The target is an ABM domain-containing protein from an Acidobacteriota bacterium.

Target sequence: MTAVIALVWMFDVRPDMTHDFERFYGADGDWTALSRRSRSFLGSSFLKDIASSSRYLLVEYWGEMVVYEKHVASFEKAIEALQRERDRFVLRMDAVGVFNALDTPDRKGPTWSRRGG

Starting nanobody, numbered sequentially along the chain: QVQLVESGGGSVQAGGSLRLSCAASGSIFRILTMGWFRQAPGKEREGVAALERLSRRKYYADSVKGRFTVSLDNAKNTVYLQMNSLKPEDTALYYCAAAPRVTRDVLDPSEYDYWGQGTQVTVSA

This is the structural model for those sequences.
């Protein structure tokens, strides 16, 4: 079992600013670029609520909580600036929690059911 | 769970200063905003100052602007309220509070999940 953790946030976004929000936290965004500065950052799941076009969930995967905490301390000024930029498009941000990422089987899409021996 | 412990309250003459401290422990990741609130006898609890932990953005009630300063020591997970030029109307029980959220209503006590026990500040004329 790996010691991977998941950091989870939820956002309510101004309806007219969702494209800027999606860019900011998305694969090419400034927030993600900062997280990638750490070798302990393992990627993210960035999810849009099907029932609400302005509500999102961000899950970041990290190797250890202590490394995440050191990352935040090391980039305090950059994080401050990025978090102030968030105010342009985010109405509400919730820190949902920190979770152990449990092992799950790999999963393939709809073509997945065929077996090759 | 977040636990908050206030300290630094006391009695002072008008014009004096006090510094309140609030040490946070427990699930620090779930602290996005820390705030100071106060309640005088016979009055509703009101927001005094607040600070967003990551952005360091600060907020003040109009009645305390220029006199009070909120600050944060991330290494100690401690928020401070420096209260200068104190007036008798600042007399109240002061509470530290924390929220796992950032919102537009940062001085509204209903937005906060975790509360300390309070520390008394008394300002004599």
């Amino acid at each position: 079992m790996t010691a991977v953790i998941a950091l989870v946030w939820m956002f309510d976004v101004r309806p007219d600013m969702t494209h800027d929000f999606e860019r900011f936290y998305g694969a090419d965004g400034d927030w993600t670029a900062l997280s990638r500065r750490s070798r302990s950052f393992l990627g993210s799941s960035f999810l849009k609520d099907i029932a609400s076009s302005s509500r999102y969930l961000l899950v970041e995967y990290w190797g250890e909580m202590v490394v995440y905490e050191k990352h935040v301390a090391s980039f305090e000024k950059a994080i401050e600036a990025l978090q102030r930029e968030r105010d342009r498009f985010v109405l509400r941000m919730d820190a949902v929690g920190v979770f152990n990422a449990l092992d799950t089987p790999d999963r393939k899409g709809p073509t997945w059911s065929r077996r090759g021996g | 769970q977040v636990q908050l412990v206030e300290s630094g309250g006391g009695s002072v003459q008008a014009g004096g200063s006090l510094r309140l401290s609030c040490a946070a422990s427990g699930s620090i990741f779930r602290i996005l905003t820390m705030g100071w609130f106060r309640q005088a006898p016979g009055k509703e609890r009101e927001g005094v100052a607040a600070l967003e932990r990551l952005s360091r953005r600060k907020y003040y009630a109009d009645s305390v602007k220029g006199r009070f300063t909120v600050s944060l020591d991330n290494a100690k997970n401690t928020v401070y309220l420096q209260m200068n030029s104190l007036k008798p109307e600042d007399t109240a029980l002061y509470y530290c509070a924390a929220a796992p959220r950032v919102t537009r209503d940062v001085l509204d006590p209903s937005e906060y999940d975790y509360w300390g026990q309070g520390t008394q500040v008394t300002v004599s004329a």

Every structure here is modeled rather than measured, so take each effect on binding as a prediction.

The first candidate makes two replacements in the binder, F29->Y and E52->N, and the predicted effect on binding is strongly unfavorable. In the parent sequence, our best design so far, F29 of CDR1 nestles among target L7, W9, M65, Y68, A95, G97 and V98. E52 of CDR2 pairs with target R86, close to the like-charged D87. The candidate has no reliable bound pose. A hydroxyl may be unwelcome in that greasy patch, but removing the salt bridge could matter too.

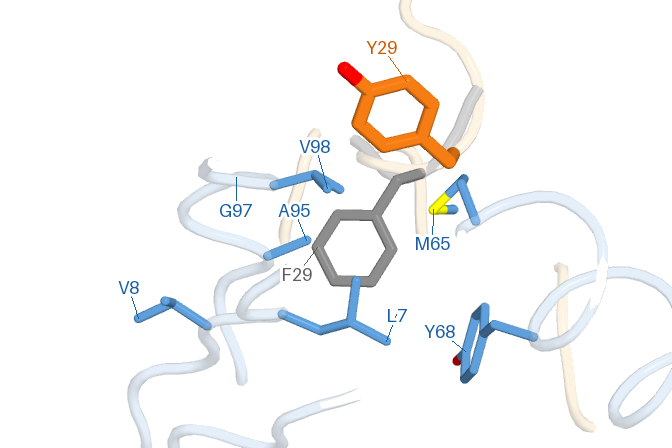
F29->Y is overlaid on the parent pose near target L7, M65, Y68 and V98, with the old side chain gray, the new one orange and target residues blue. These views use one predicted model apiece and draw its polar contacts as dashes; the description keeps to bonds found in a majority of the models.

Next come R30->K and S55->N. Against the parent sequence, the prediction is far worse. R30 in CDR1 hydrogen-bonds to the backbone of target A95 and V96, while S55 in CDR2 rests against target Q83 and makes a backbone hydrogen bond to R84. Both replacements look conservative, yet the binder's placement becomes uncertain, and the contacts don't tell us why.

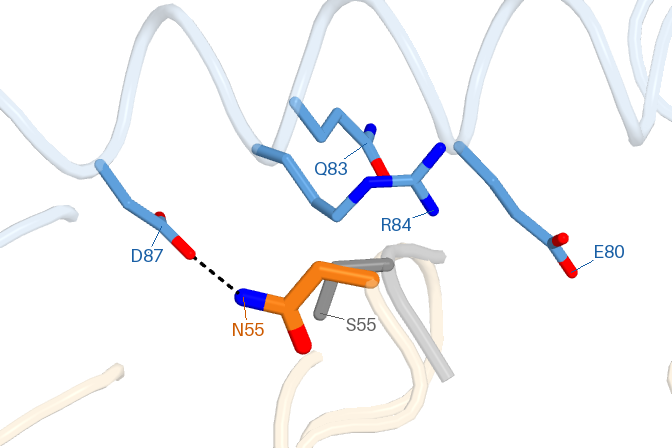
S55->N is shown with target E80, Q83, R84 and D87.

In CDR3 we have V102->G with T103->K, and modeling places this candidate far below the parent sequence. V102 makes a backbone-to-backbone hydrogen bond with target M93, on a strand, while T103 only grazes L91 and R92. No convincing complex emerges after the change. Glycine may loosen the paired backbone, or lysine may be repelled by target R92.

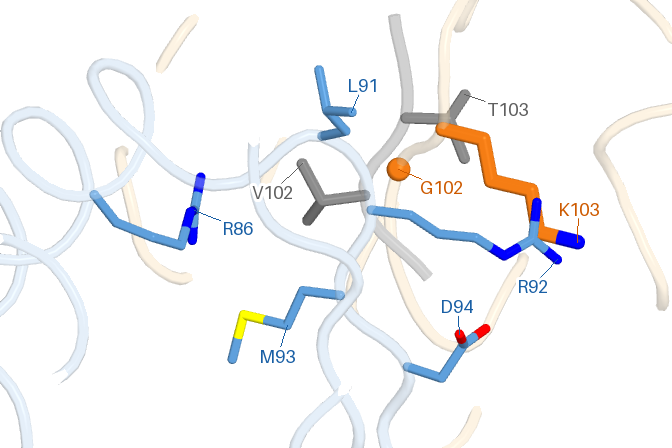
V102->G and T103->K are overlaid on the parent pose beside target L91, R92 and M93.

For L32->F with L54->G, the expected effect on binding is very unfavorable. L32 in CDR1 lies across target M93, D94 and A95, and L54 in CDR2 leans on target I79 and Q83. One side chain grows while the other disappears. Without a dependable pose, we can't distinguish crowding from lost packing.

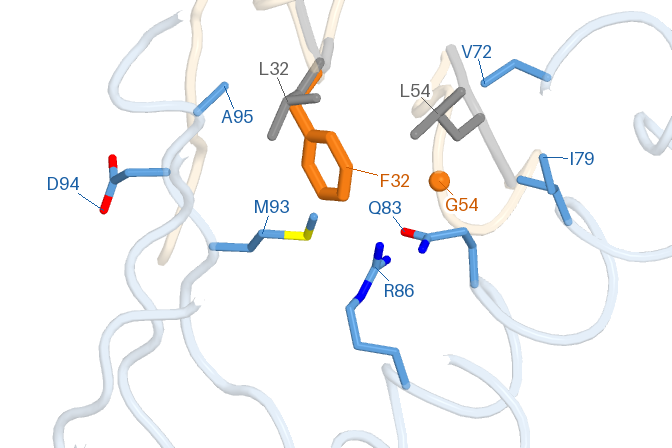
L32->F and L54->G are overlaid on the parent pose with target I79, Q83, M93 and A95.

Now take F29->L with V102->L. Compared with the parent sequence, the computed result is much worse, and the binder finds no settled position. Both sites stay hydrophobic, so greasiness alone seems insufficient. Leucine may fail to match the flat ring against target L7 and W9, or it may sit awkwardly beside target M93.

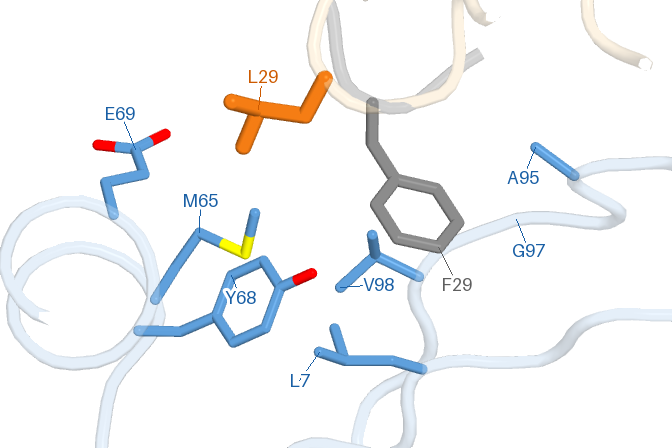
F29->L is overlaid on the parent pose among target L7, M65, Y68 and V98.

The next candidate combines L54->G and R56->K in CDR2. Modeling puts it above the parent sequence. G54 gives up leucine's packing and just brushes the target. Where R56 formed a salt bridge with target E76, K56 reaches both E76 and E80, a plausible fit to this acidic helix face. Binder S55 also gains a backbone hydrogen bond to target Q83, and framework N74 a hydrogen bond to target E76.

We can't divide the credit, and both replacements enter the parent sequence. Since G54 is tolerated here, suspicion for its earlier setback shifts toward L32->F.

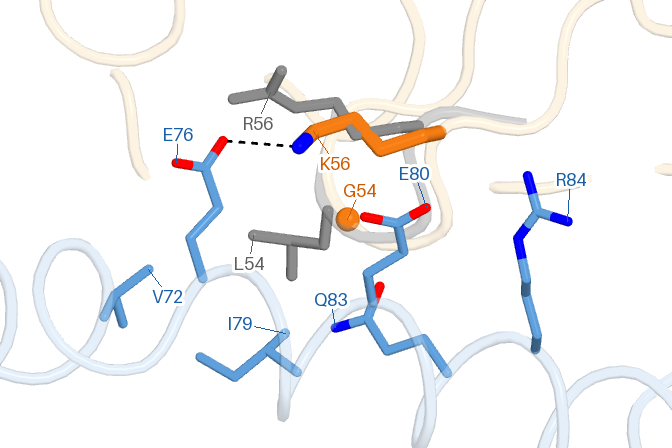
R56->K and L54->G are shown with target E76, I79, E80 and Q83.

With S55->Q and V102->L, the predicted effect on binding is unfavorable. Q55 touches and hydrogen-bonds to target D87, but gives up serine's backbone hydrogen bonds to Q83 and R84. L102 keeps its backbone bond to target M93 and adds packing there, while binder R30 picks up target G97. Perhaps the bonds lost along the helix outweigh these additions.

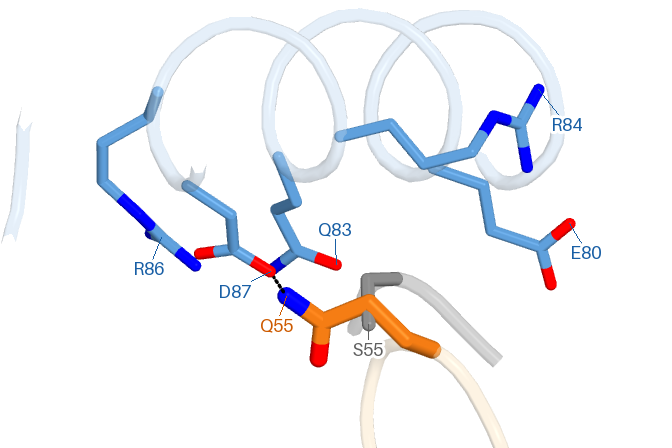
S55->Q is shown with target Q83, R84, R86 and D87.

Then we have K56->R and P100->D. Relative to the parent sequence, the prediction is far worse. Arginine keeps the salt bridge to target E76 but loses the one to E80. In CDR3, D100 retains proline's backbone bond to target A95. Elsewhere, binder F29 loses contact with A95, while S55 gains contacts with target R84 and D87. These shifts seem modest for such a drop; losing proline's rigidity, or adding an acid near target D94, may contribute.

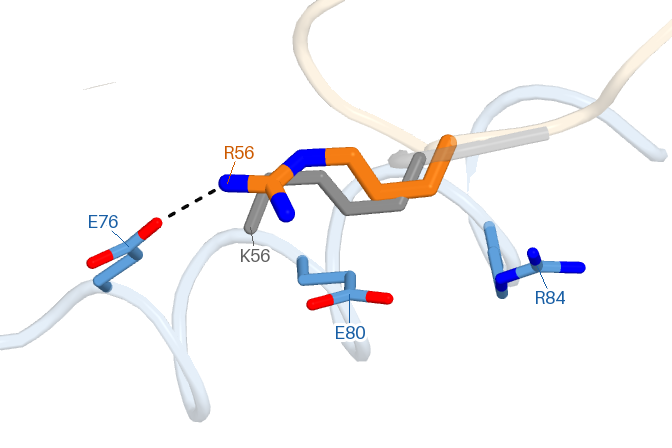
K56->R is shown with target E76, E80 and R84.

Consider F29->T with G54->V. The calculation ranks it far below the parent sequence and yields no trustworthy pose. Threonine is small and polar, probably a poor substitute for a ring that reaches target L7, W9 and V98. Valine also adds bulk where glycine skims target I79, E80 and Q83, so either replacement could be responsible.

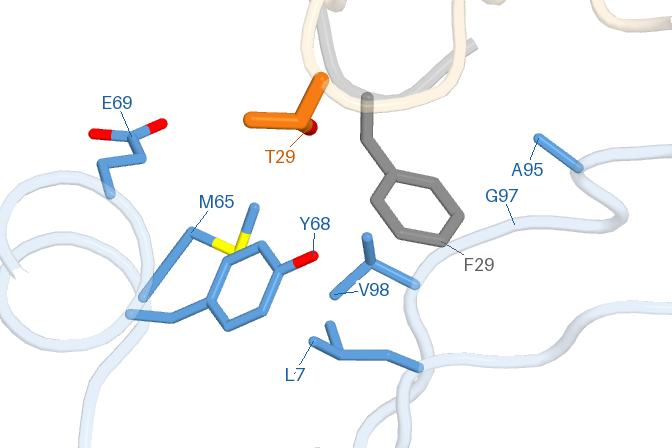
F29->T is overlaid on the parent pose near target L7, M65, Y68 and V98.

For L32->G and E111->F, the modeled effect on binding is strongly unfavorable. L32 covered target M93 and A95, and E111 in CDR3 formed a salt bridge with target R92. Neither new residue holds a lasting contact. Binder R101 also loses its bridge to target D94, F29 trades target M65 for V8, and V102 gains packing against M93. The likely cost is losing hydrophobic cover and charge pairing along the same strand.

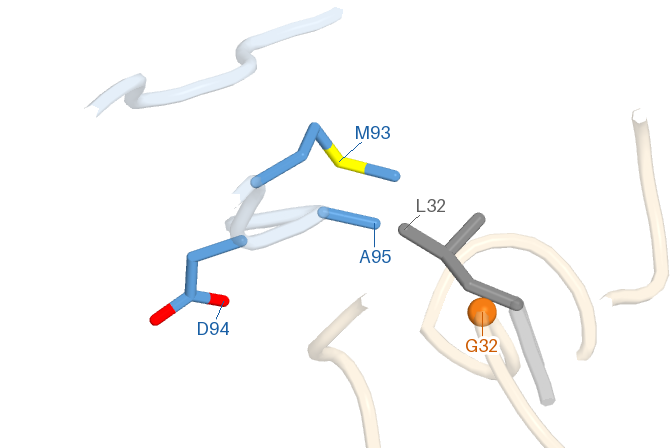
L32->G is shown with target M93, D94 and A95.

Next is F29->V with T103->I. Set against the parent sequence, it is predicted to be much worse, with no well-defined binding position. T103 had only a glancing contact with target L91 and R92, whereas F29 was extensively packed. My inference is that valine is too short for the hydrophobic patch, though this pair doesn't isolate it.

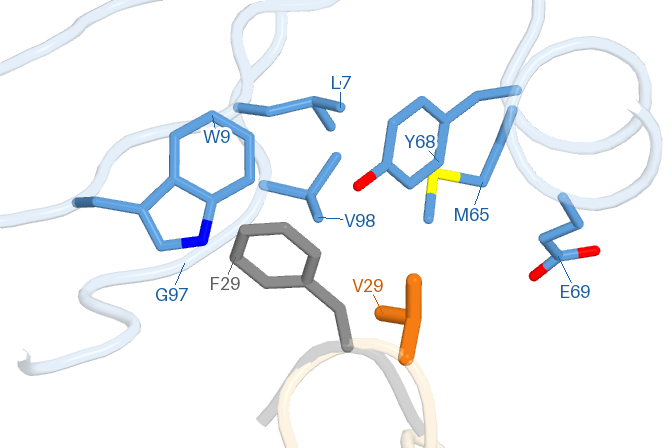
F29->V is overlaid on the parent pose among target L7, W9, Y68 and V98.

Now R30->M and S55->I. Modeling against the target places this candidate above the parent sequence. M30 exchanges arginine's hydrogen bonds for packing along target A95, V96 and G97. I55 spreads across target Q83, R84 and D87 and keeps the backbone bond to R84 that glutamine lost. Even polar target residues have carbon-rich stems, which may suit isoleucine.

Binder L32 regains target D94, and R57 no longer sits near the like-charged target R84. K56, however, loses its bridge to target E76 and its packing against E80. Both replacements are carried forward.

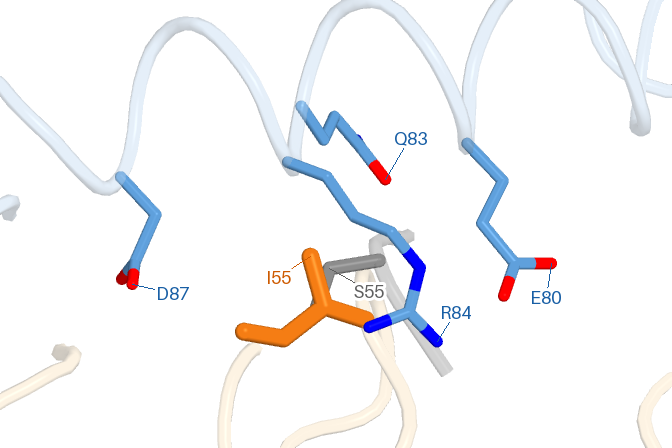
S55->I is shown with target E80, Q83, R84 and D87.

With F29->I and L32->A, both in CDR1, the expected effect on binding is very unfavorable. The candidate removes the ring that meets target L7 and W9 and shortens the side chain covering target M93, D94 and A95. It can't be placed reliably, perhaps because too little of the loop's hydrophobic surface remains.

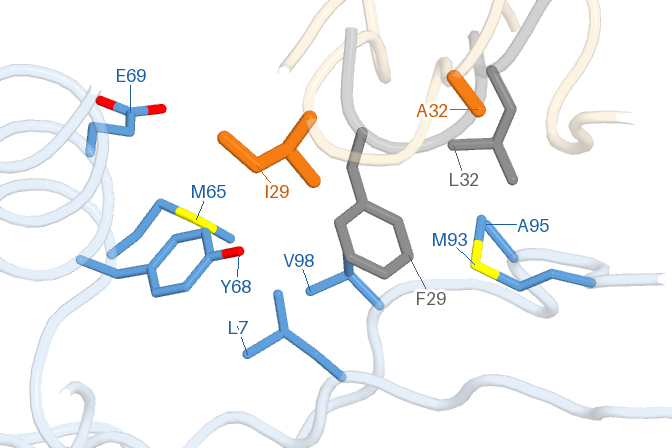
F29->I and L32->A are shown with target L7, M93, A95 and V98.

Take L32->V with R101->G. Versus the parent sequence, the computed outcome is far worse. V32 makes only faint contact with target W9 and M93. In CDR3, G101 loses arginine's packing and salt bridge with target D94, and binder E111 loses its bridge to target R92. Removing the like-charge encounter between R101 and target R92 apparently doesn't compensate.

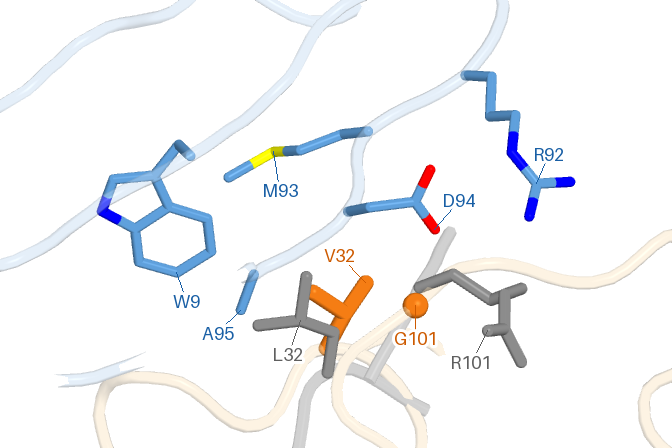
L32->V and R101->G are shown with target W9, R92, M93 and D94.

Another candidate pairs F29->L with R57->W, and the prediction puts it far below the parent sequence. Tryptophan can't reproduce the salt bridge from R57, in CDR2, to target D87, and leucine again takes the ring away from the hydrophobic patch. There is no credible pose, as with the earlier L29 candidate, but each carries a second replacement.

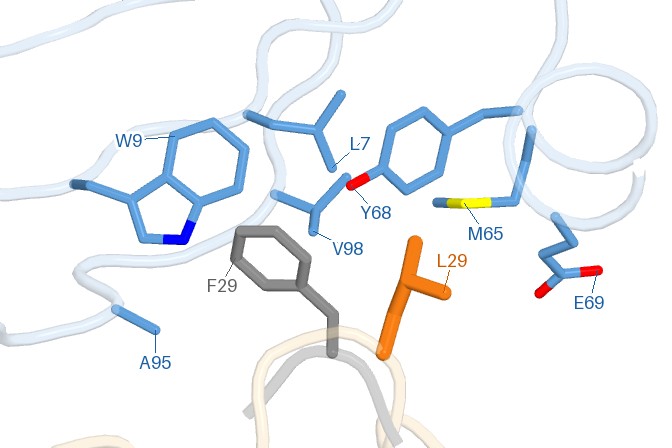
F29->L is shown with target L7, W9, A95 and V98.

For T103->G and D105->G in CDR3, the predicted effect on binding is favorable. Position 103 only grazes the target before and after, and 105 makes no persistent contact. Between them, however, binder R104 now lies against target R92, despite their like charges, and forms a salt bridge with target D94. Binder R101 no longer crowds R92, and E111 loses its bridge to it. The glycines may let the loop bend to bring R104 in. Both are kept.

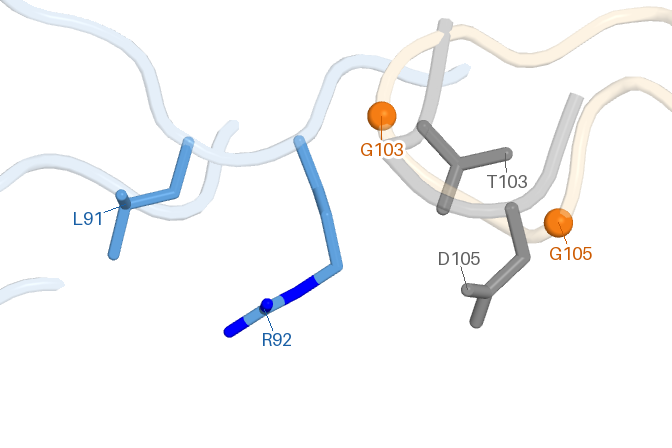
T103->G and D105->G are shown with target L91 and R92.

Now consider K56->Y and V102->F. Compared with the parent sequence, the modeled result is much worse, and the pose is unresolved. Tyrosine removes the charge that pairs with target E80. Phenylalanine may be too bulky where the binder's backbone bonds to target M93. We can't separate those possibilities.

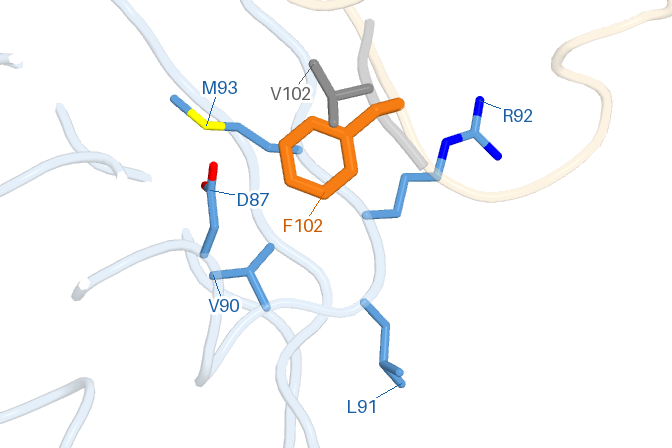
V102->F is shown with target V90, L91, R92 and M93.

The best design overall therefore carries R30->M, L54->G, S55->I, R56->K, T103->G and D105->G. It is predicted to be far better than the starting nanobody, and its interface is modeled with confidence.

Final sequence: QVQLVESGGGSVQAGGSLRLSCAASGSIFMILTMGWFRQAPGKEREGVAALERGIKRKYYADSVKGRFTVSLDNAKNTVYLQMNSLKPEDTALYYCAAAPRVGRGVLDPSEYDYWGQGTQVTVSA

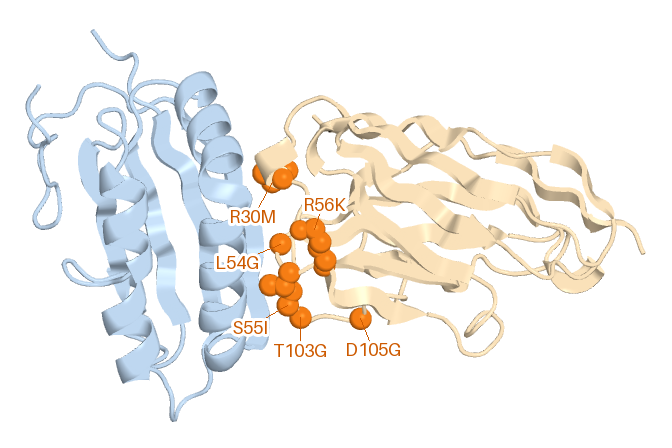
The whole final complex is shown with the target pale blue, the binder pale orange and side chains that differ from the start as orange spheres.

So what does this target want? Along its strands, the predictions favor a hydrophobic CDR1: phenylalanine at binder position 29 against target L7, W9 and V98, methionine at 30 along A95 to G97, and leucine at 32 over M93 to A95. In CDR3, they favor keeping P100 and V102, whose backbones bond to target A95 and M93, with glycines flanking R104 as it pairs with target D94.

On the helical side, they favor a minimal side chain at binder position 54, isoleucine at 55, and positive charges at 56 and 57 facing target E80 and D87. Framework N74 supplies a hydrogen bond to target E76.

The predictions argue against replacing binder F29 or L32, even with similar residues, against resizing V102, and against removing the charge at 56 or 57. Candidates with aspartate at 100 or glycine at 101 also fare poorly. All these replacements come in pairs, so the warnings are firmest at 29 and 32, where the same pattern recurs with different partners.